The target was a bacterial DUF721 domain-containing protein.

Target sequence: MATPPVNRRHHAVSLQQAAQESPTLARLTELARDSAERLEAVQPLIPEALRSAVKPGPIDATTWCLLVQSNAAAAKLRQLLPALAAHLRSQGWEISAVRLKVQINREP

Starting minibinder sequence: SPALEEFINMLRIAAFYGIELDRSIIEEMLSHFNIPDVLEELKRQLERFDFDEETRRVFNKVIEVLEELQ

Backbone model:
Amino acid sequence: MATPPVNRRHHAVSLQQAAQESPTLARLTELARDSAERLEAVQPLIPEALRSAVKPGPIDATTWCLLVQSNAAAAKLRQLLPALAAHLRSQGWEISAVRLKVQINREP
Amino acid sequence: SPALEEFINMLRIAAFYGIELDRSIIEEMLSHFNIPDVLEELKRQLERFDFDEETRRVFNKVIEVLEELQ
């Protein structure tokens, strides 16, 4: 039986706060890493000219959102989305759809 | 840098999910970064792109924390 000194009780409260913050950061890191890995896996299917316009986006259940920085890039990528989803499924991801969110670049 | 781009994408993801990033979480995320570089890039992102209100709010909160740490 460990003796529970007052310092351990104060430390336990701090650990509870850290755990709450740590689970939040851990979940965010996992989501971001998963999204980046999906983008890395599909890079060979994306025309090289479009790759710089594409960023990994959020995952909502089985839908992966891909961020695109221009309407022109989005129009070209839209035709590829079923192939990207199929490729990811073949690699083991549970993907029902890949969607696009357009984020317009103000500079040109 | 790839690491900085990943950090920016994490903020966009946090905004999408409505994940609240308090100061201690932001400080932990930044433990591996050069703070001036992150601050400069966030300000550049806000000037360069038309973000929605949620994303802008998250970016601005992170900027506030970073400026307090300098």
């Amino acid at each position: 039986m460990a003796t529970p000194p007052v310092n351990r009780r104060h430390h336990a409260v701090s650990l509870q706060q850290a755990a709450q913050e740590s689970p939040t950061l851990a979940r965010l890191t996992e989501l971001a890493r998963d999204s980046a890995e999906r983008l890395e896996a599909v890079q060979p299917l994306i025309p090289e000219a479009l790759r710089s316009a594409v960023k990994p986006g959020p995952i909502d259940a089985t839908t992966w959102c891909l961020l695109v920085q221009s309407n022109a890039a989005a129009a070209k990528l839209r035709q590829l989305l079923p192939a990207l989803a199929a490729h990811l499924r073949s690699q083991g991801w549970e993907i029902s759809a890949v969607r696009l969110k357009v984020q317009i670049n103000r500079e040109p | 840098s790839p690491a900085l781009e990943e950090f920016i994408n994490m903020l966009r993801i946090a905004a999408f999910y409505g994940i609240e990033l308090d100061r201690s979480i932001i400080e932990e995320m930044l433990s591996h970064f050069n703070i001036p570089d992150v601050l400069e890039e966030l300000k550049r992102q806000l000037e360069r792109f038309d973000f929605d209100e949620e994303t802008r709010r998250v970016f601005n909160k992170v900027i506030e924390v970073l400026e307090e740490l300098q």

Every structure and binding outcome described here was computed, and none was measured experimentally.

## Step 1: Position 12

Swapping R to H at position 12, in the binder's first helix, was predicted to be beneficial, and this design became the incumbent. Both side chains lay against target L67, but histidine added a hydrogen bond to target Q103. That may have outweighed the loss of a bond from the binder's E47 backbone to target R106.

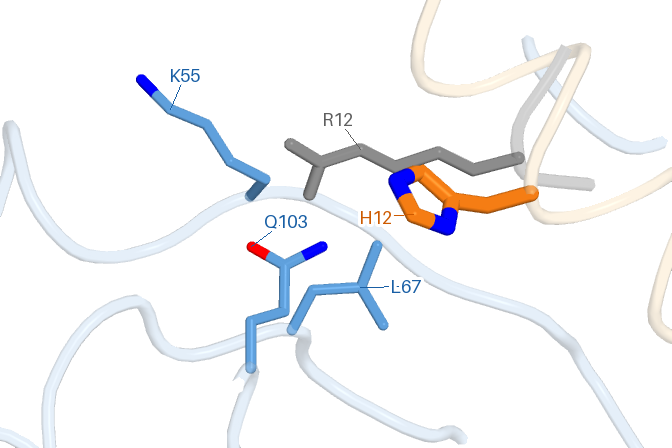
R to H at position 12, with the old side chain in gray, the new in orange, and target K55, L67 and Q103 in blue. Throughout, dashed lines are the polar contacts of just the one model drawn; some don't hold up in repeat predictions, and the text doesn't count them.

## Step 2: Positions 14 and 22

A to L at position 14, with D to H at position 22, ranked lower and was dropped. Leucine touched target L28 as alanine had, and loop position 22 had no lasting contact either way. The pose shifted, costing contacts with target L31 and T24 and a salt bridge to target R106, possibly because leucine needed more room.

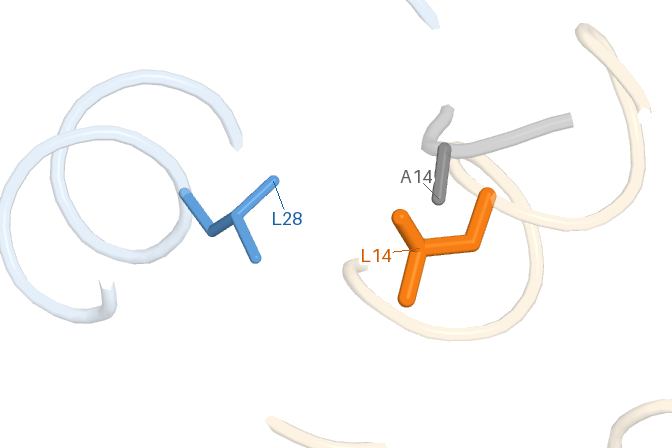
A to L at position 14, beside target L28.

## Step 3: Positions 10 and 22

With M to E at position 10 and D to Y at position 22, predicted binding was far weaker, so the incumbent stayed. Methionine had rested against target L28 and T29, whereas the variant could not be placed reliably at all. A carboxylate may suit that partly hydrophobic patch poorly, though the tyrosine could also have been responsible.

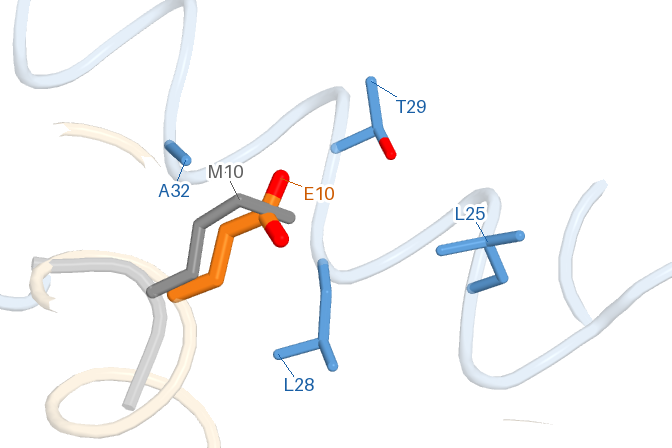
M to E at position 10, with target L25, L28, T29 and A32.

## Step 4: Positions 10 and 17

M to K at position 10 and Y to Q at position 17 increased predicted affinity, and both were kept. Lysine, a long hydrocarbon chain with an amine tip, preserved methionine's contacts and added a hydrogen bond to target T29. Glutamine gave up tyrosine's contact with target L31 but still bonded to the backbone of target I59. Either swap could have supplied the gain.

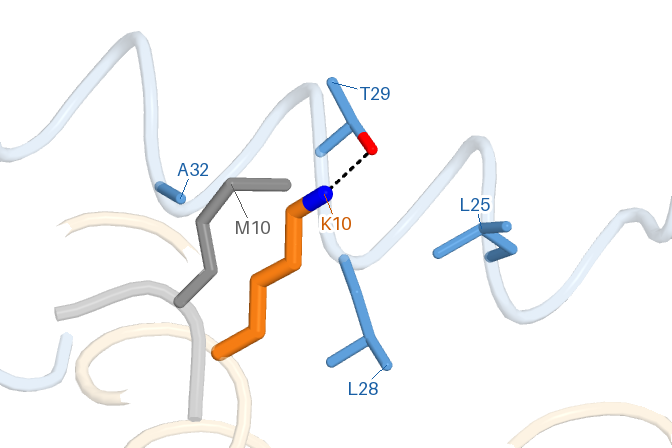
M to K at position 10, among target L25, L28, T29 and A32.

## Step 5: Positions 16 and 48

The pairing of F to D at position 16 and R to Y at position 48 was predicted to be neutral and was not kept. Aspartate still touched target P58, but traded the ring's contacts with target D60 and C65 for a salt bridge to target R99. In the third helix, tyrosine retained a backbone bond to target R106 and added packing against target N105. Gains and losses may have cancelled.

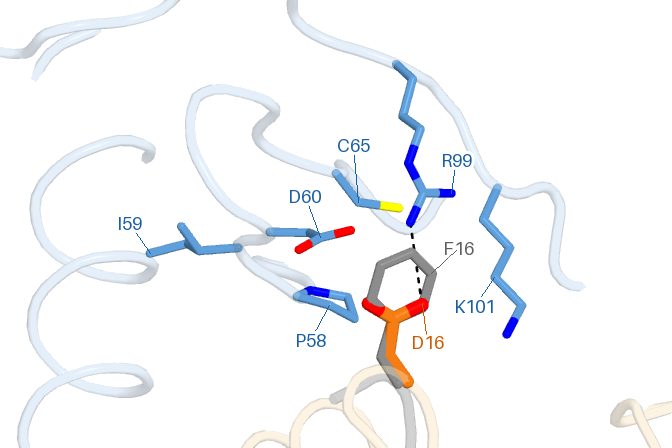
F to D at position 16, near target P58, D60, C65 and R99.

## Step 6: Positions 9 and 48

N to L at position 9, together with R to Y at position 48, ranked higher and became the incumbent. Asparagine had only grazed target P56, while leucine settled against target A32, P56 and G57, a patch suited to a nonpolar side chain. Further along the first helix, F16 gained contact with target I59 and Q17 with target D60. Tyrosine behaved as in step 5, making leucine the likelier contributor, although neither swap was isolated.

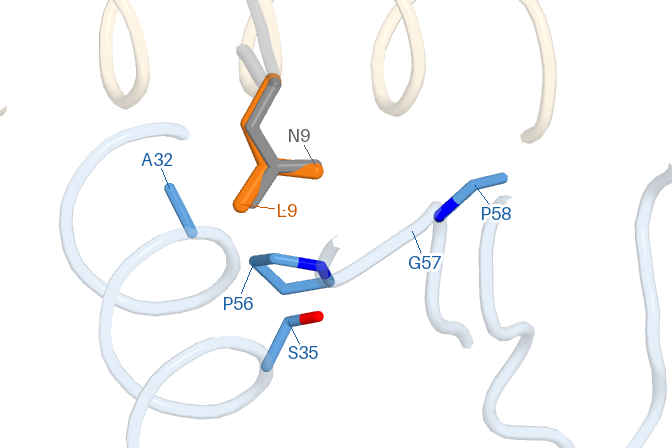
N to L at position 9, facing target A32, P56 and G57.

## Step 7: Position 12

H to Y at position 12 left predicted binding about the same, and histidine stayed. In the incumbent, histidine contacted only target L67. Tyrosine also reached target P58 and hydrogen-bonded to target Q103, but the extra contacts brought no clear advantage.

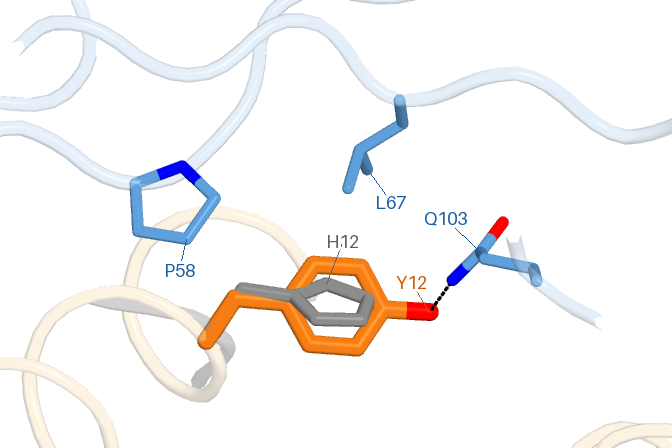
H to Y at position 12, with target P58, L67 and Q103.

## Step 8: Positions 50 and 56

D to K at position 50 and R to Q at position 56 ranked level with the incumbent, which remained. Loop position 50 lost its salt bridge to target R106 but kept its backbone bond to target I104. In the fourth helix, glutamine removed a positive charge near that same arginine, perhaps compensating by easing repulsion.

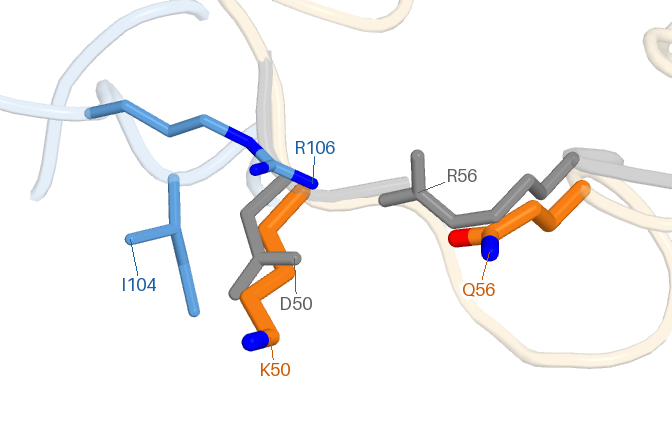
D to K at position 50 and R to Q at position 56, near target I104 and R106.

## Step 9: Position 48

Y to F at position 48 was predicted to be neutral, and tyrosine was retained. Both residues leaned on target N105 and bonded backbone to backbone with target R106, suggesting that the hydroxyl added little.

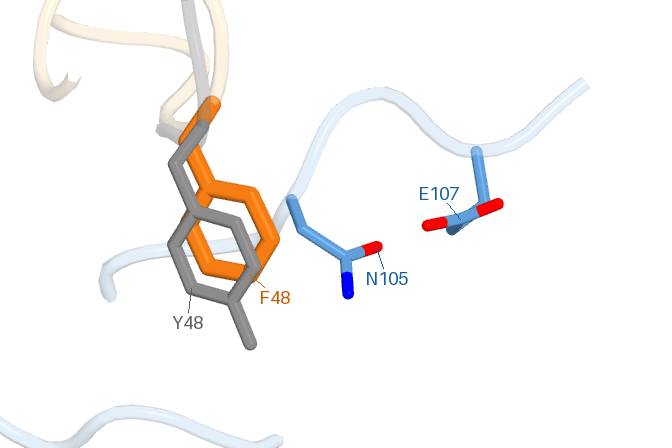
Y to F at position 48, beside target N105 and E107.

## Step 10: Positions 48 and 49

Combining Y to F at position 48 with F to E at position 49 hardly changed predicted affinity, and neither was adopted. Position 48 lost its backbone bond to target R106 and lay along target Q103, I104 and N105. Loop position 49 exchanged its contact with target Q103 and bond to target R106 for a backbone bond to target I104 and packing against target I104 and R106. This segment seemed able to sit in more than one way.

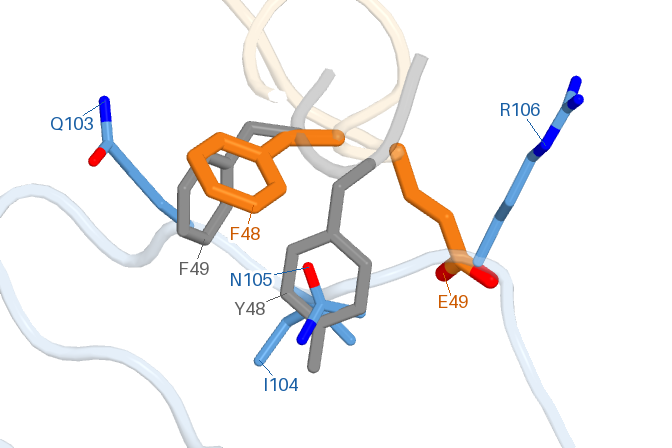
Y to F at position 48 and F to E at position 49, along target Q103 to R106, with the old binder laid onto the new pose.

## Step 11: Positions 9 and 56

L to N at position 9 and R to W at position 56 made the design far less likely to bind, by the model, and both were discarded. Asparagine merely brushed target P56, giving up leucine's broader packing. The contacts that binder F16 and Q17 had gained in step 6 vanished, as did a salt bridge from binder E6 to target R33. Tryptophan found no stable partner, so losing leucine was the more plausible cause, though unproven.

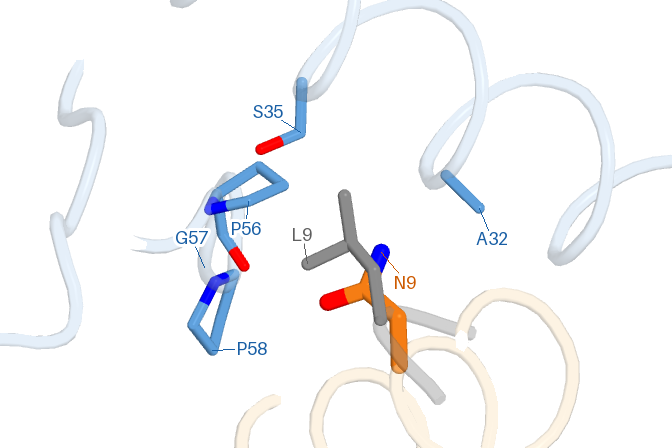
L to N at position 9, facing target A32, P56 and G57.

## Step 12: Positions 17 and 25

Q to K at position 17 and I to L at position 25 ranked about the same as the incumbent and were set aside. Lysine kept the bond to target I59, touched target L31 and formed a salt bridge with target D60, but sat near the target's positively charged R27. In the second helix, leucine reached target L25 as well as T24. Repulsion, and binder F16's lost contact with target I59, may have offset the additions.

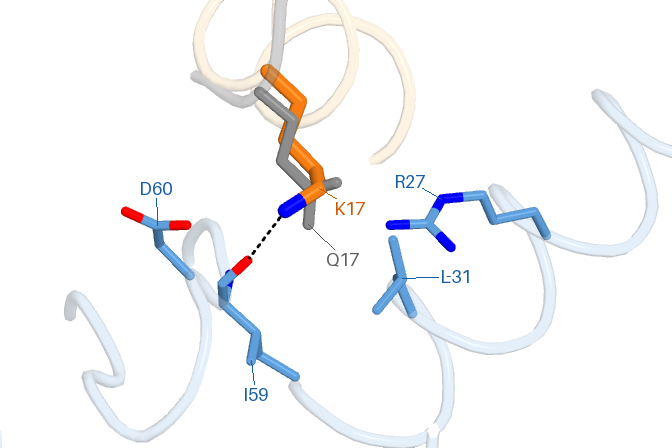
Q to K at position 17, among target R27, L31, I59 and D60.

## Step 13: Position 56

Predicted binding was essentially unchanged by R to K at position 56, so arginine stayed. Either side chain put a positive charge close to target R106.

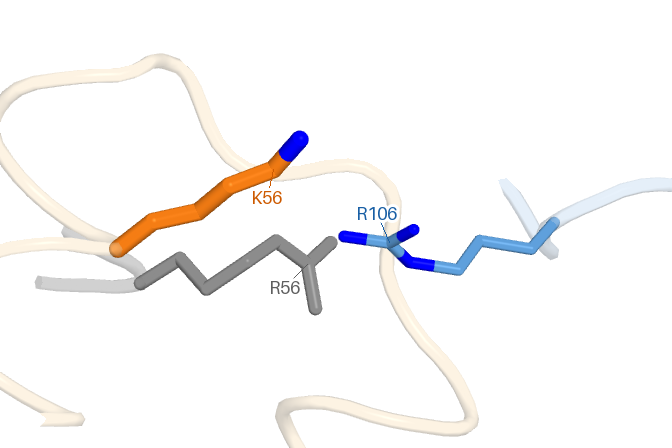
R to K at position 56, near target R106.

## Step 14: Positions 17 and 48

Q to N at position 17 and Y to D at position 48 were together predicted to be neutral, leaving the incumbent in place. The shorter amide still bonded to the backbone of target I59 but no longer touched target D60. Aspartate only skimmed target I104 to R106, while binder I19 gained contact with target R27. The contacts did not readily explain why the losses cost so little.

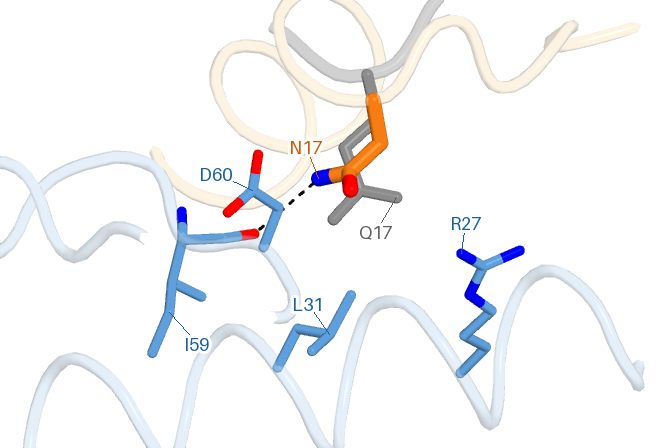
Q to N at position 17, with target R27, L31, I59 and D60.

## Step 15: Position 52

D to E at position 52 made no appreciable difference to the ranking and was not kept. Both acids formed a salt bridge from the binder's loop to target K101, so side-chain length appeared to matter little.

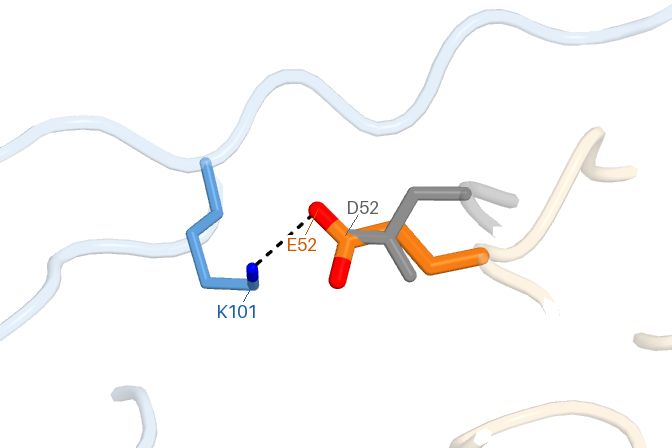
D to E at position 52, beside target K101.

## Step 16: Positions 49 and 51

With F to V at position 49 and F to Q at position 51, predicted affinity held steady, and the incumbent remained. Valine replaced phenylalanine's contacts with a backbone bond to target I104 and packing against target R106. Position 51 went from grazing target Q103 to hydrogen-bonding with target K101. Such a bond competes with water, which may have limited its value.

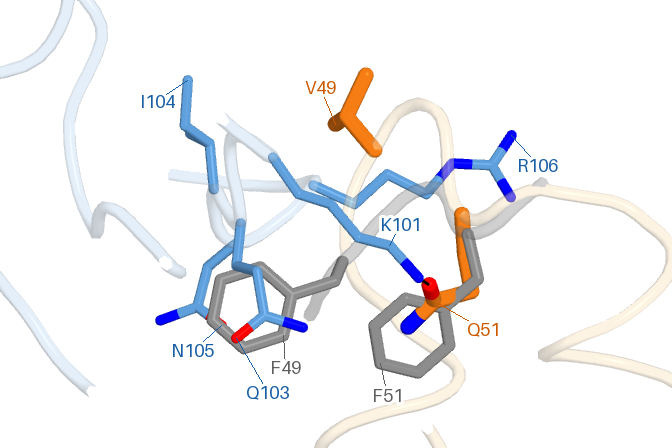
F to V at position 49 and F to Q at position 51, near target K101 and Q103 to R106, with the old binder laid onto the new pose.

## Step 17: Position 49

On its own, F to V at position 49 strengthened predicted binding and was kept. Valine lost the backbone bond to target R106 but nestled against target N105 as well as Q103. Binder R44 and Y48 both reached target E107, the arginine through a salt bridge. The smaller side chain may have let the third helix sit closer, and comparison with step 16 suggested that glutamine at position 51 had cancelled the benefit.

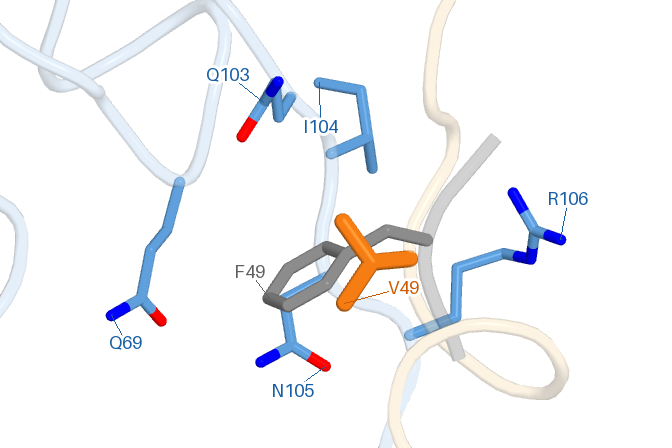
F to V at position 49, with target Q69 and Q103 to R106.

## What the predictions favored

The design from step 17 was the best overall and ranked far higher than the start. It carried the new residues L9, K10, H12, Q17, Y48 and V49.

Final sequence: SPALEEFILKLHIAAFQGIELDRSIIEEMLSHFNIPDVLEELKRQLEYVDFDEETRRVFNKVIEVLEELQ

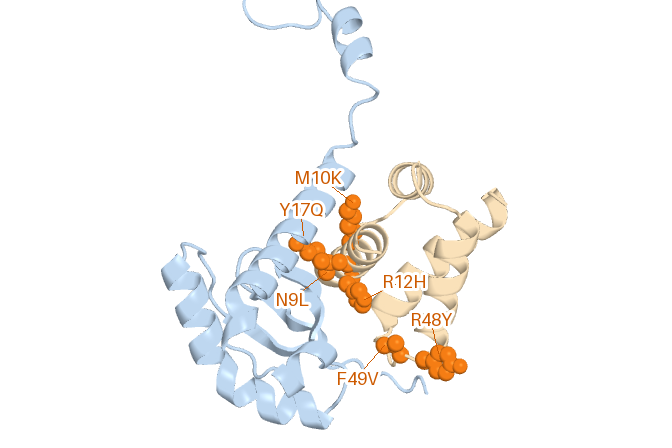
The final complex, with the target in pale blue, the binder in pale orange and side chains that differ from the start as orange spheres.

The predictions favored a hydrophobic face on the binder's first helix, with L9, I13 and F16 covering target L28, L31, A32 and P56 to I59. Around it, they favored side chains that could both pack and hydrogen-bond: lysine at position 10 for target T29, histidine at 12 beside target L67, and a donor at 17 for the backbone of target I59.

A second patch followed the target's tail. There the preferred binder had a compact valine at position 49, a backbone bond from position 50 to target I104, an acid at 52 for target K101, and arginine at 44 for target E107. Positions 48 and 50 tolerated quite different side chains.

The predictions argued against glutamate at position 10, asparagine in place of leucine at 9, and added bulk at 14, though each was tested only alongside another swap.